Researcher: A phenylalanine on a loop, with an isoleucine beside it, marks this site on the T9SS type A sorting domain-containing protein from Chitinophagaceae.

The target sequence is: MKYFYKILLLFFVFCCINANSYASNDGVFPDKIIRLVQCYPNPAVASINFEIPIQTEKSYILSIYNFIGKKVDEMRLNNGRTTVQLDNYFRGLYVYQVRDKQGELIESGKFQVIR

The starting minibinder, 94 residues long, is: SMLVDYMMQMWKSEDAKVGYLRAVLGYFTRRFGAAVAAGDAAGRRTLEDLDHELEDLIEVAEDKLRKSKSPENRRMLREIIANARELLRMVRAQ

This is the structural model for those sequences.
């Protein structure tokens, strides 16, 4: 059946496409070994940490947005732990983006503030 | 939640960002209606949340309008801003 392998090929491509979509539902880059930044605790109350556990001299720019898309904070991340005080944050969902100094998006994630 | 997943995808294009802001306005409109209908302490808390959230929505939409070159996106942003301002007036009148 000459067309049988074409159907199998289309199914394989479809599965690969769906697998990629499936993997991306948990974040922008859901690769379990390429996470640059650890964000904790989540949910957060008084403060939240952004930690770069690998040793590096590179620095990054962290941007924090509320769920509407307003930037509410921006700061430099270096190797180690950076703590953000949440005193002026409203309760709700936030998105963060980590960019290099060239402006390239390296990583994104989300956290929740509770009161 | 679906809104959060939508937000995570909005960074892909300017059209997606405008569509997202319209969806956020729709969400706020439904929350307003539910809060007024309930008329309880949780509804009052929701109205307080809507006040600052609508101010942020207007600010974000106005910033995007200032930067947008697409006539269609500019028109949609003006509609979003006008409707959000009206909803904010209704929230504050409660």
């Amino acid at each position: 059946m000459k067309y049988f392998y074409k159907i199998l090929l289309l199914f394989f491509v479809f599965c690969c496409i769906n697998a990629n979509s499936y993997a991306s539902n948990d974040g922008v880059f859901p690769d379990k070994i390429i996470r640059l930044v650890q964000c904790y605790p989540n949910p957060a109350v008084a403060s939240i940490n952004f930690e770069i556990p690998i040793q590096t001299e590179k620095s990054y720019i962290l941007s924090i947005y509320n769920f509407i898309g307003k930037k509410v904070d921006e700061m430099r991340l270096n190797n180690g732990r950076t703590t953000v005080q949440l005193d002026n944050y409203f309760r709700g969902l936030y998105v963060y983006q980590v960019r290099d100094k060239q402006g390239e998006l390296i990583e994104s994630g989300k956290f929740q503030v509770i009161r | 939640s679906m809104l959060v997943d939508y937000m995570m995808q909005m960074w892909k294009s300017e059209d997606a960002k405008v569509g997202y802001l319209r969806a956020v306005l729709g969400y706020f409109t439904r929350r307003f209606g539910a809060a007024v209908a309930a008329g309880d302490a949780a509804g009052r808390r929701t109205l307080e949340d809507l006040d600052h959230e609508l101010e942020d929505l207007i600010e974000v939409a106005e910033d995007k309008l200032r930067k947008s070159k697409s006539p269609e996106n500019r028109r949609m942003l003006r509609e979003i801003i006008a409707n959000a301002r009206e909803l904010l007036r209704m929230v504050r009148a409660q």

How do they meet?

Modeller: Every structure and outcome here is computed rather than measured. The binder's Met7, Tyr20, Phe28, Glu53 and Leu57 surround that target pair, Phe67 and Ile68. Its first helix lies against the target's strands, while acidic residues on its third helix pair with target Lys70 and Arg91.

Researcher: Is Met7Phe with Glu48Arg in the binder a neutral change for binding?

Modeller: No, it is predicted to be detrimental, so the starting design stays. The binder shifts, and Phe7 keeps methionine's contact with target Val95 but loses Phe67. Position 48 has no stable contact either way.

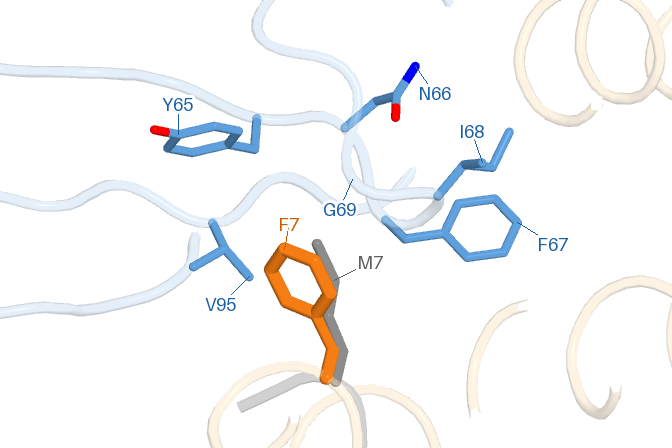
Met7Phe near target Phe67 and Val95, with the old binder overlaid on the new pose, the old side chain gray, the new orange and target residues blue. In every panel, a dashed line is a polar contact in that particular model; the text counts only contacts that most of the models share.

Researcher: What do Arg45Phe and Leu57Gln do to binding?

Modeller: They greatly weaken predicted binding, and the binder can no longer be placed reliably. Arg45 sat near the like charge of target Arg91, and Leu57 against target Ile68. A polar glutamine may suit that hydrophobic neighbour poorly.

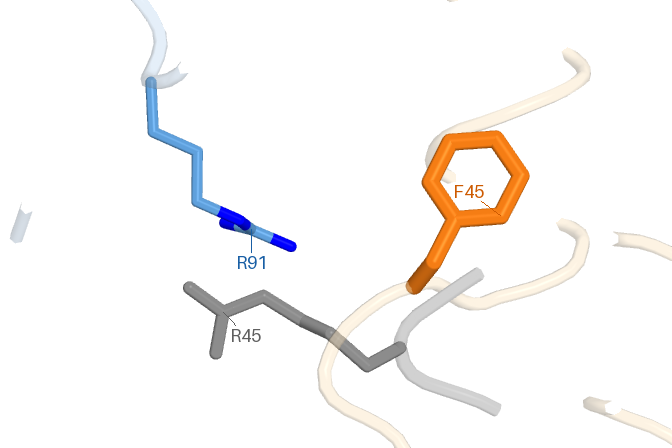
Arg45Phe near target Arg91, overlaid on the earlier pose.

Researcher: Describe the change in predicted affinity from Met10Glu, Tyr20Phe and Asp49Glu.

Modeller: Predicted affinity falls sharply. Without its hydroxyl, residue 20 on the second helix loses its hydrogen bond to the target's Phe67 backbone. Glu10 gives up a marginal contact with target Gly69, while Glu49 keeps the Arg91 salt bridge. The binder shifts, and its Val4 leaves target Leu93.

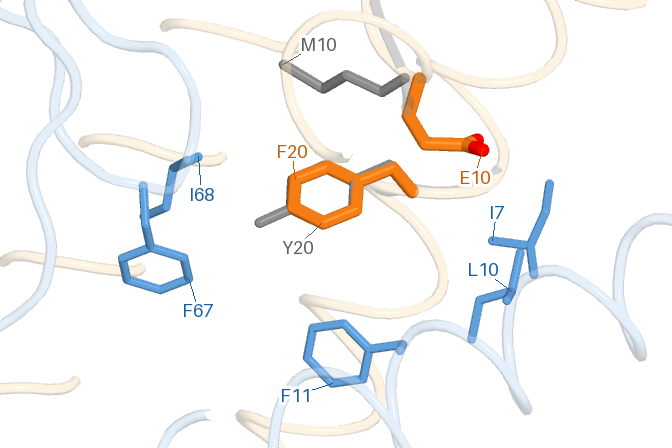
Tyr20Phe and Met10Glu near target Phe11, Phe67 and Ile68, with the old binder overlaid.

Researcher: Is binding enhanced by Phe28Met, Asp56Asn and Glu59Asp?

Modeller: No, predicted binding is diminished. In a shifted pose, Met28 still touches target Phe67 and Ile68, and Asp59 still pairs with Lys70. Neutral Asn56 hydrogen-bonds to that lysine but loses aspartate's salt bridge and its bond to target Asn66, a plausible cost.

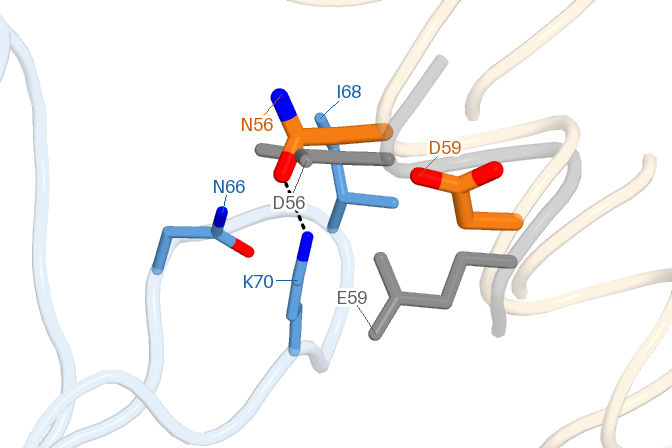
Asp56Asn and Glu59Asp beside target Asn66 and Lys70.

Researcher: Are Leu3Met, Val4Met and Asp49Leu neutral together?

Modeller: Yes, about neutral in the prediction, and they are not kept. As the binder shifts, Met3 finds target Phe12 and Cys15, and Met4 reaches Lys110 as well as Leu93. Leu49 trades the salt bridge with target Arg91 for packing against Phe90. Gains and losses may cancel.

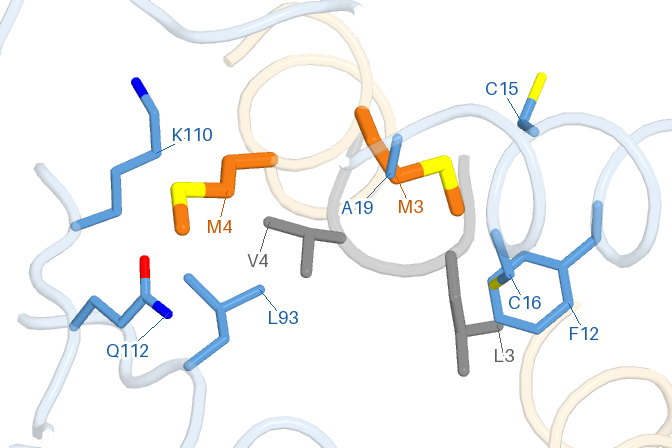
Val4Met and Leu3Met near target Phe12, Cys15, Leu93 and Lys110, with the old binder overlaid.

Researcher: What do Tyr20His and Leu57Phe do to binding?

Modeller: They weaken predicted binding. His20 bonds to the target backbone at Ile68 as well as Phe67, and Phe57 still rests on Ile68. With these contacts preserved, the cause is unclear.

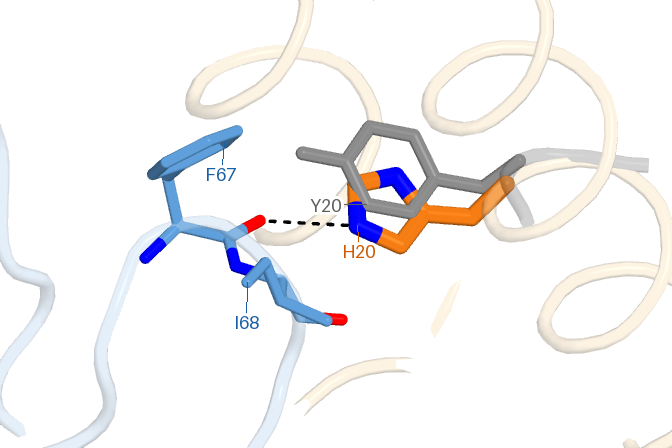
Tyr20His beside target Phe67 and Ile68.

Researcher: How does predicted affinity change with Leu3Met, Phe28Tyr and Leu57Arg?

Modeller: Predicted affinity falls steeply, and no dependable pose emerges. Leu3 had no stable contact, but Phe28 and Leu57 both covered target Ile68. Bringing a hydroxyl and a charge to that nonpolar patch is probably unfavorable.

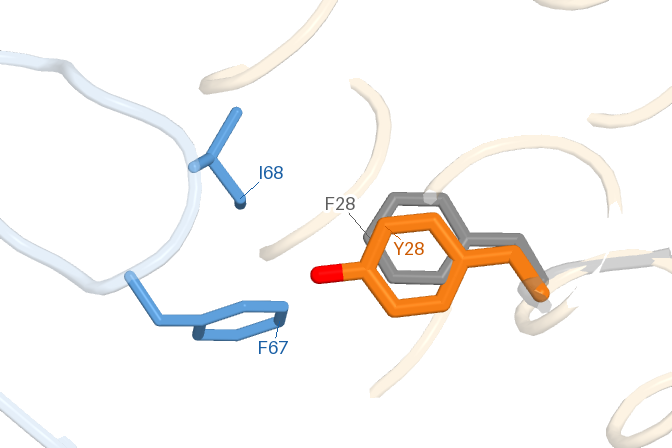
Phe28Tyr near target Phe67 and Ile68, overlaid on the earlier pose.

Researcher: Is binding enhanced by Met8Glu, Arg45Met and Glu53Asn?

Modeller: No, predicted binding is essentially unaltered, so the start remains the best design so far. The pose shifts, and residue 8 exchanges packing on target Val95 for a hydrogen bond to Ser108. Met45 removes the like charge near target Arg91 without forming a contact, and Asn53 stays against Phe67 and Ile68.

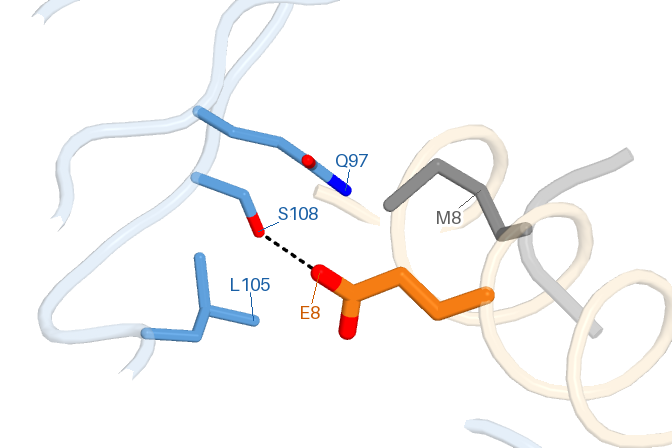
Met8Glu near target Gln97, Leu105 and Ser108, with the old binder overlaid.

Researcher: Is combining Met8Glu, Trp11Asp and Lys64Val a neutral change?

Modeller: No, it is predicted to be beneficial, and this becomes the best design so far. Where Trp11 leaned on target Tyr65, Asp11 hydrogen-bonds to Gln97 and forms a salt bridge with Arg99. Glu8 meets target Leu105 and bonds to Ser108, while Val64 makes no stable contact. The binder's Leu3 and Val4 move onto target Val95. Acids seem to suit this polar patch, though no replacement can be credited alone.

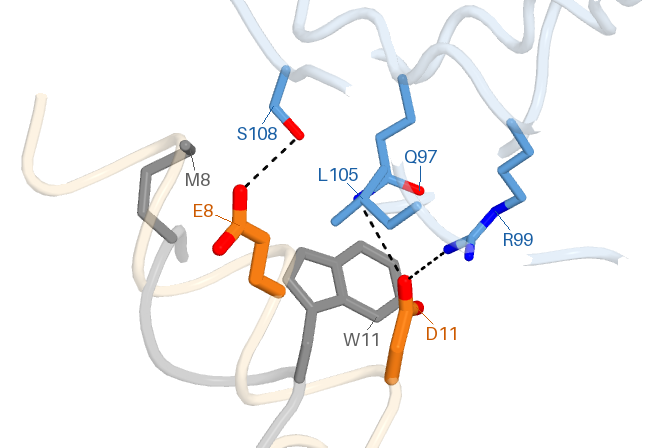
Met8Glu and Trp11Asp near target Gln97, Arg99, Leu105 and Ser108, with the old binder overlaid.

Researcher: From that design, what do Glu53Ile and Asp56Leu do to binding?

Modeller: They weaken predicted binding severely, leaving the pose uncertain. Glu53 lay against target Phe67 and Ile68, while Asp56 bonded to Asn66 and paired with Lys70. Leucine can make neither polar interaction, which may explain the drop.

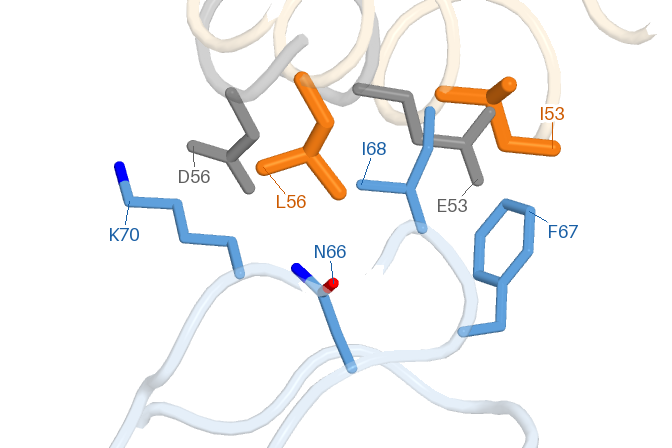
Asp56Leu and Glu53Ile with target Asn66, Phe67, Ile68 and Lys70.

Researcher: Describe the change in predicted affinity from Val24Ile, Phe28Leu and Val60Leu.

Modeller: Predicted affinity holds steady, and they are not kept. Val24 only grazed target Ile68, whereas Ile24 reaches Phe67. Leu28 keeps target Phe67 but loses Ile68, and residue 60 moves from target Lys70 to Gly69. These hydrophobic replacements appear simply to redistribute the packing.

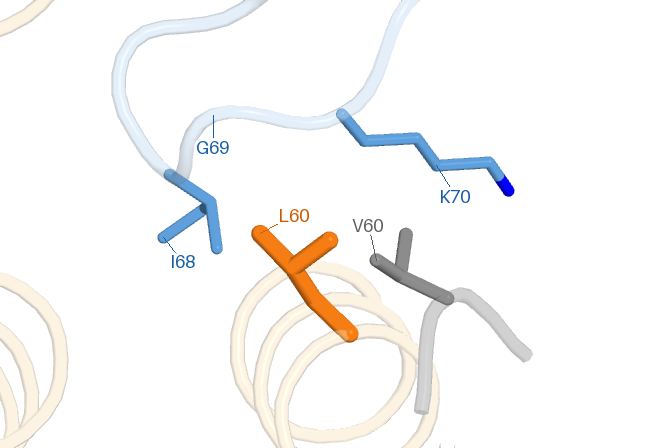
Val60Leu beside target Ile68, Gly69 and Lys70.

Researcher: Is binding enhanced by Glu8Leu and Asp11Glu?

Modeller: No, predicted binding is much the same, so neither carries forward. Glu11 retains the interactions with target Gln97 and Arg99. Leu8 stays against target Leu105 without the Ser108 hydrogen bond, suggesting that bond is dispensable here.

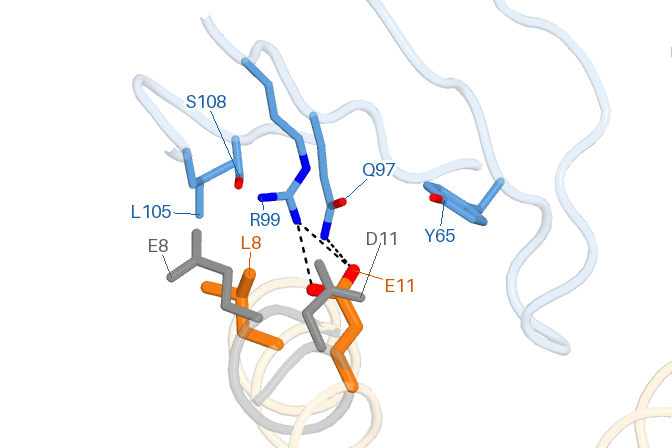
Asp11Glu and Glu8Leu near target Gln97, Arg99, Leu105 and Ser108.

Researcher: Is Arg45Trp with Leu57Met a neutral change?

Modeller: No, it is predicted to be detrimental. Trp45 replaces a like charge with packing against target Arg91, and Met57 keeps the contact with target Ile68. The contacts do not explain the decline.

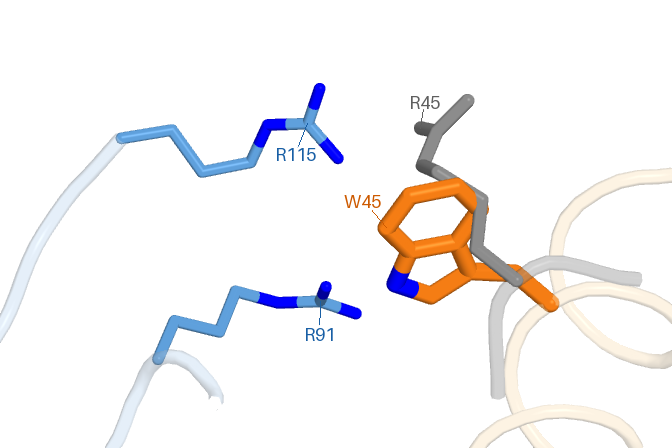
Arg45Trp near target Arg91 and Arg115.

Researcher: What do Met7Phe and Arg45Glu do to binding?

Modeller: They strengthen predicted binding, giving a new best design so far. Glu45 turns likely repulsion from target Arg91 into a salt bridge. In a shifted pose, Phe7 keeps methionine's contacts with target Phe67, Gly69 and Val95 and adds Tyr65. Met7Phe also appears in an earlier, poorer design, so either its surroundings matter or the charge reversal supplies the gain.

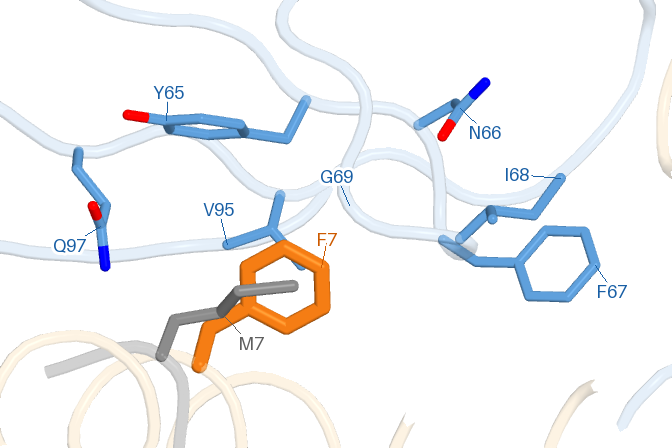
Met7Phe among target Tyr65, Phe67, Gly69 and Val95.

Researcher: Building on that, how does predicted affinity change with Phe7Ile, Asp11Glu and Glu53Gln?

Modeller: Predicted affinity falls a long way. The binder shifts, and Ile7 holds target Tyr65 and Val95 but loses Phe67 and Gly69. Glu11 still pairs with target Arg99 and adds a bond to Tyr65, while Gln53 packs as before. The smaller, branched isoleucine may be unable to span strands and loop.

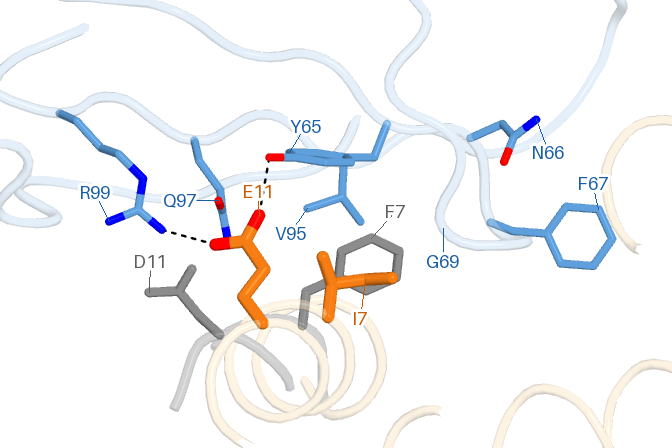
Phe7Ile and Asp11Glu near target Tyr65, Phe67, Val95 and Arg99.

Researcher: Is binding enhanced by Met2Tyr, Tyr20Phe and Tyr27Arg?

Modeller: No, predicted binding is greatly diminished. The pose shifts, and Tyr2 keeps target Phe11 while exchanging Leu10 for Cys15. Phe20 touches target Ile68 but loses Phe11 and the Phe67 backbone bond. Arg27 gives up tyrosine's packing against target Phe12 and Phe67. The losses at either 20 or 27 could matter.

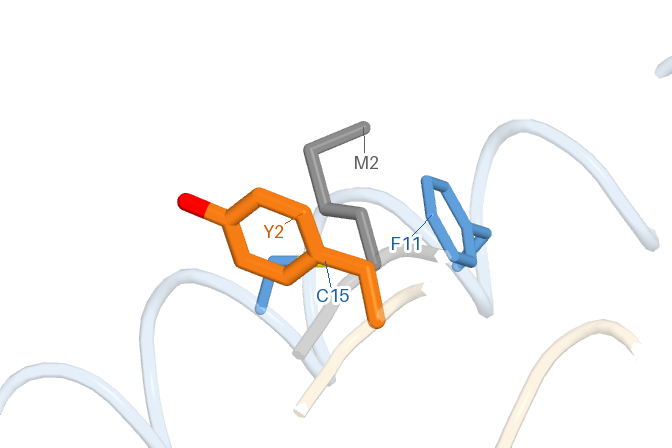
Met2Tyr near target Phe11 and Cys15, with the old binder overlaid.

Researcher: Are Glu8Asn, Val24Leu and Arg30Ile neutral together?

Modeller: No, they are predicted to be detrimental. Asn8 bonds to target Gln97 as well as Ser108, Leu24 gains packing against target Phe67 and Ile68, and Ile30 loses a faint contact with target Phe12. The binder shifts, however, taking its Tyr6 off target Phe11 and its Val60 off target Gly69, which may outweigh the gains.

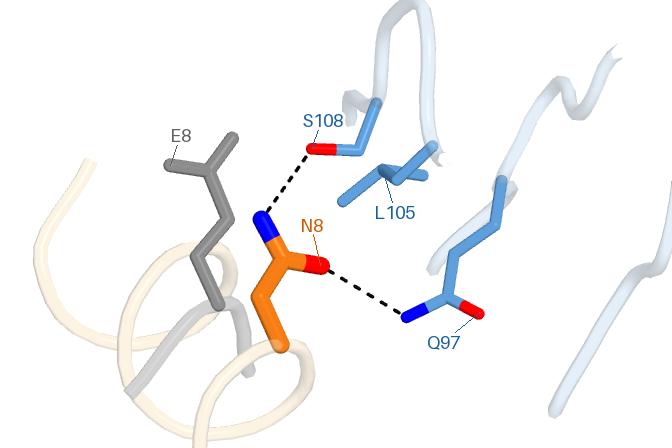
Glu8Asn near target Gln97, Leu105 and Ser108.

Researcher: What do Glu8Gln and Val24Ser do to binding?

Modeller: They weaken predicted binding greatly. Gln8 keeps target Leu105 but loses Ser108, and Ser24 loses valine's light touch on target Ile68. Since the Leu8 design tolerates losing the Ser108 bond, the likelier cause is polar serine disturbing hydrophobic packing, perhaps within the binder itself.

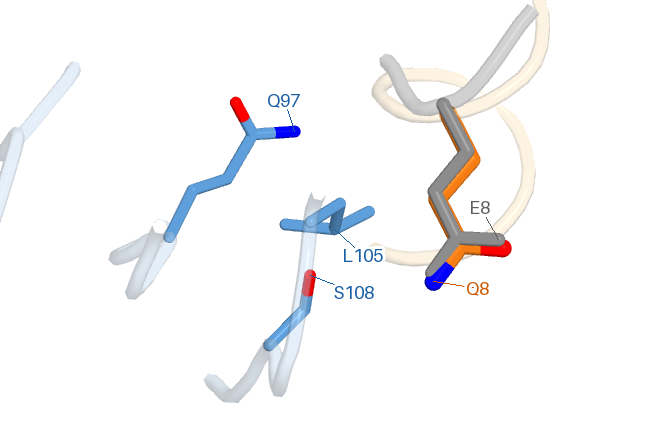
Glu8Gln near target Gln97, Leu105 and Ser108.

Researcher: Describe the change in predicted affinity from Leu3Glu and Phe7Ser.

Modeller: Predicted affinity falls sharply. Leu3 covered target Leu93 and Val95, and Phe7 bridged the target's strands and loop. Neither replacement makes a stable contact in the shifted pose, probably because a charged side chain and a small polar one match that hydrophobic surface poorly.

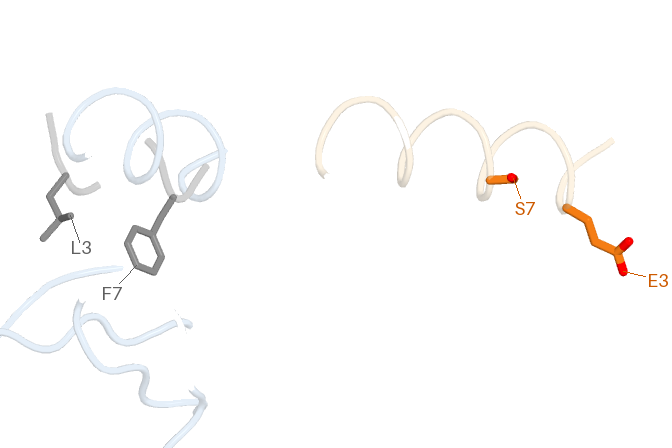
Phe7Ser and Leu3Glu, with the old binder overlaid and no target residue close enough to draw.

Researcher: Which design is best overall?

Modeller: The one carrying Met7Phe, Met8Glu, Trp11Asp, Arg45Glu and Lys64Val. Its predicted binding is far better than the start's, and its interface is modelled with confidence.

Its sequence is: SMLVDYFEQMDKSEDAKVGYLRAVLGYFTRRFGAAVAAGDAAGRETLEDLDHELEDLIEVAEDVLRKSKSPENRRMLREIIANARELLRMVRAQ

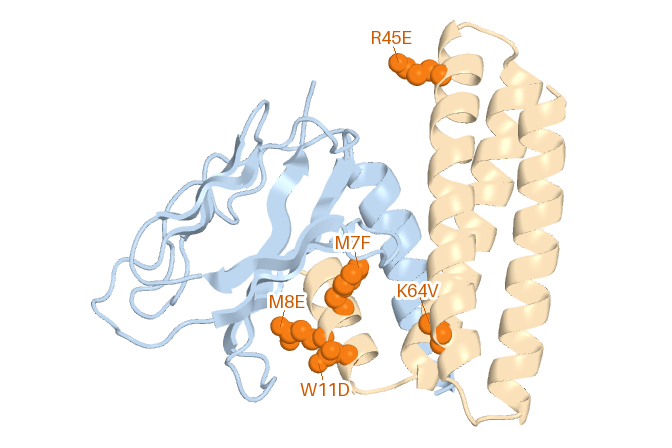
The final complex, with the target pale blue, the binder pale orange and side chains that differ from the start as orange spheres.

Researcher: What does this target want from a binder?

Modeller: The predictions favor hydrophobic cover for target Phe67, Ile68 and Val95, with complementary charges around it, although grouped replacements make each position's role an inference. The binder supplies that cover with leucine at 3 and 57, phenylalanine at 7 and nonpolar side chains at 24 and 28. Its Tyr20 bonds to the loop's backbone, and its Tyr27 adds aromatic packing.

Around that core, they favor acids: binder position 11 facing target Arg99, 45 facing Arg91, and 56 and 59 facing Lys70, with Asp56 also bonding to target Asn66. Binder positions 8 and 49 appear more tolerant. The things to avoid are polar side chains at 3, 7, 24 and 57, losing the hydrogen-bond donor at 20, and removing the charge at 56. Even hydrophobic alternatives to Leu57 appear only in designs with weaker predicted binding.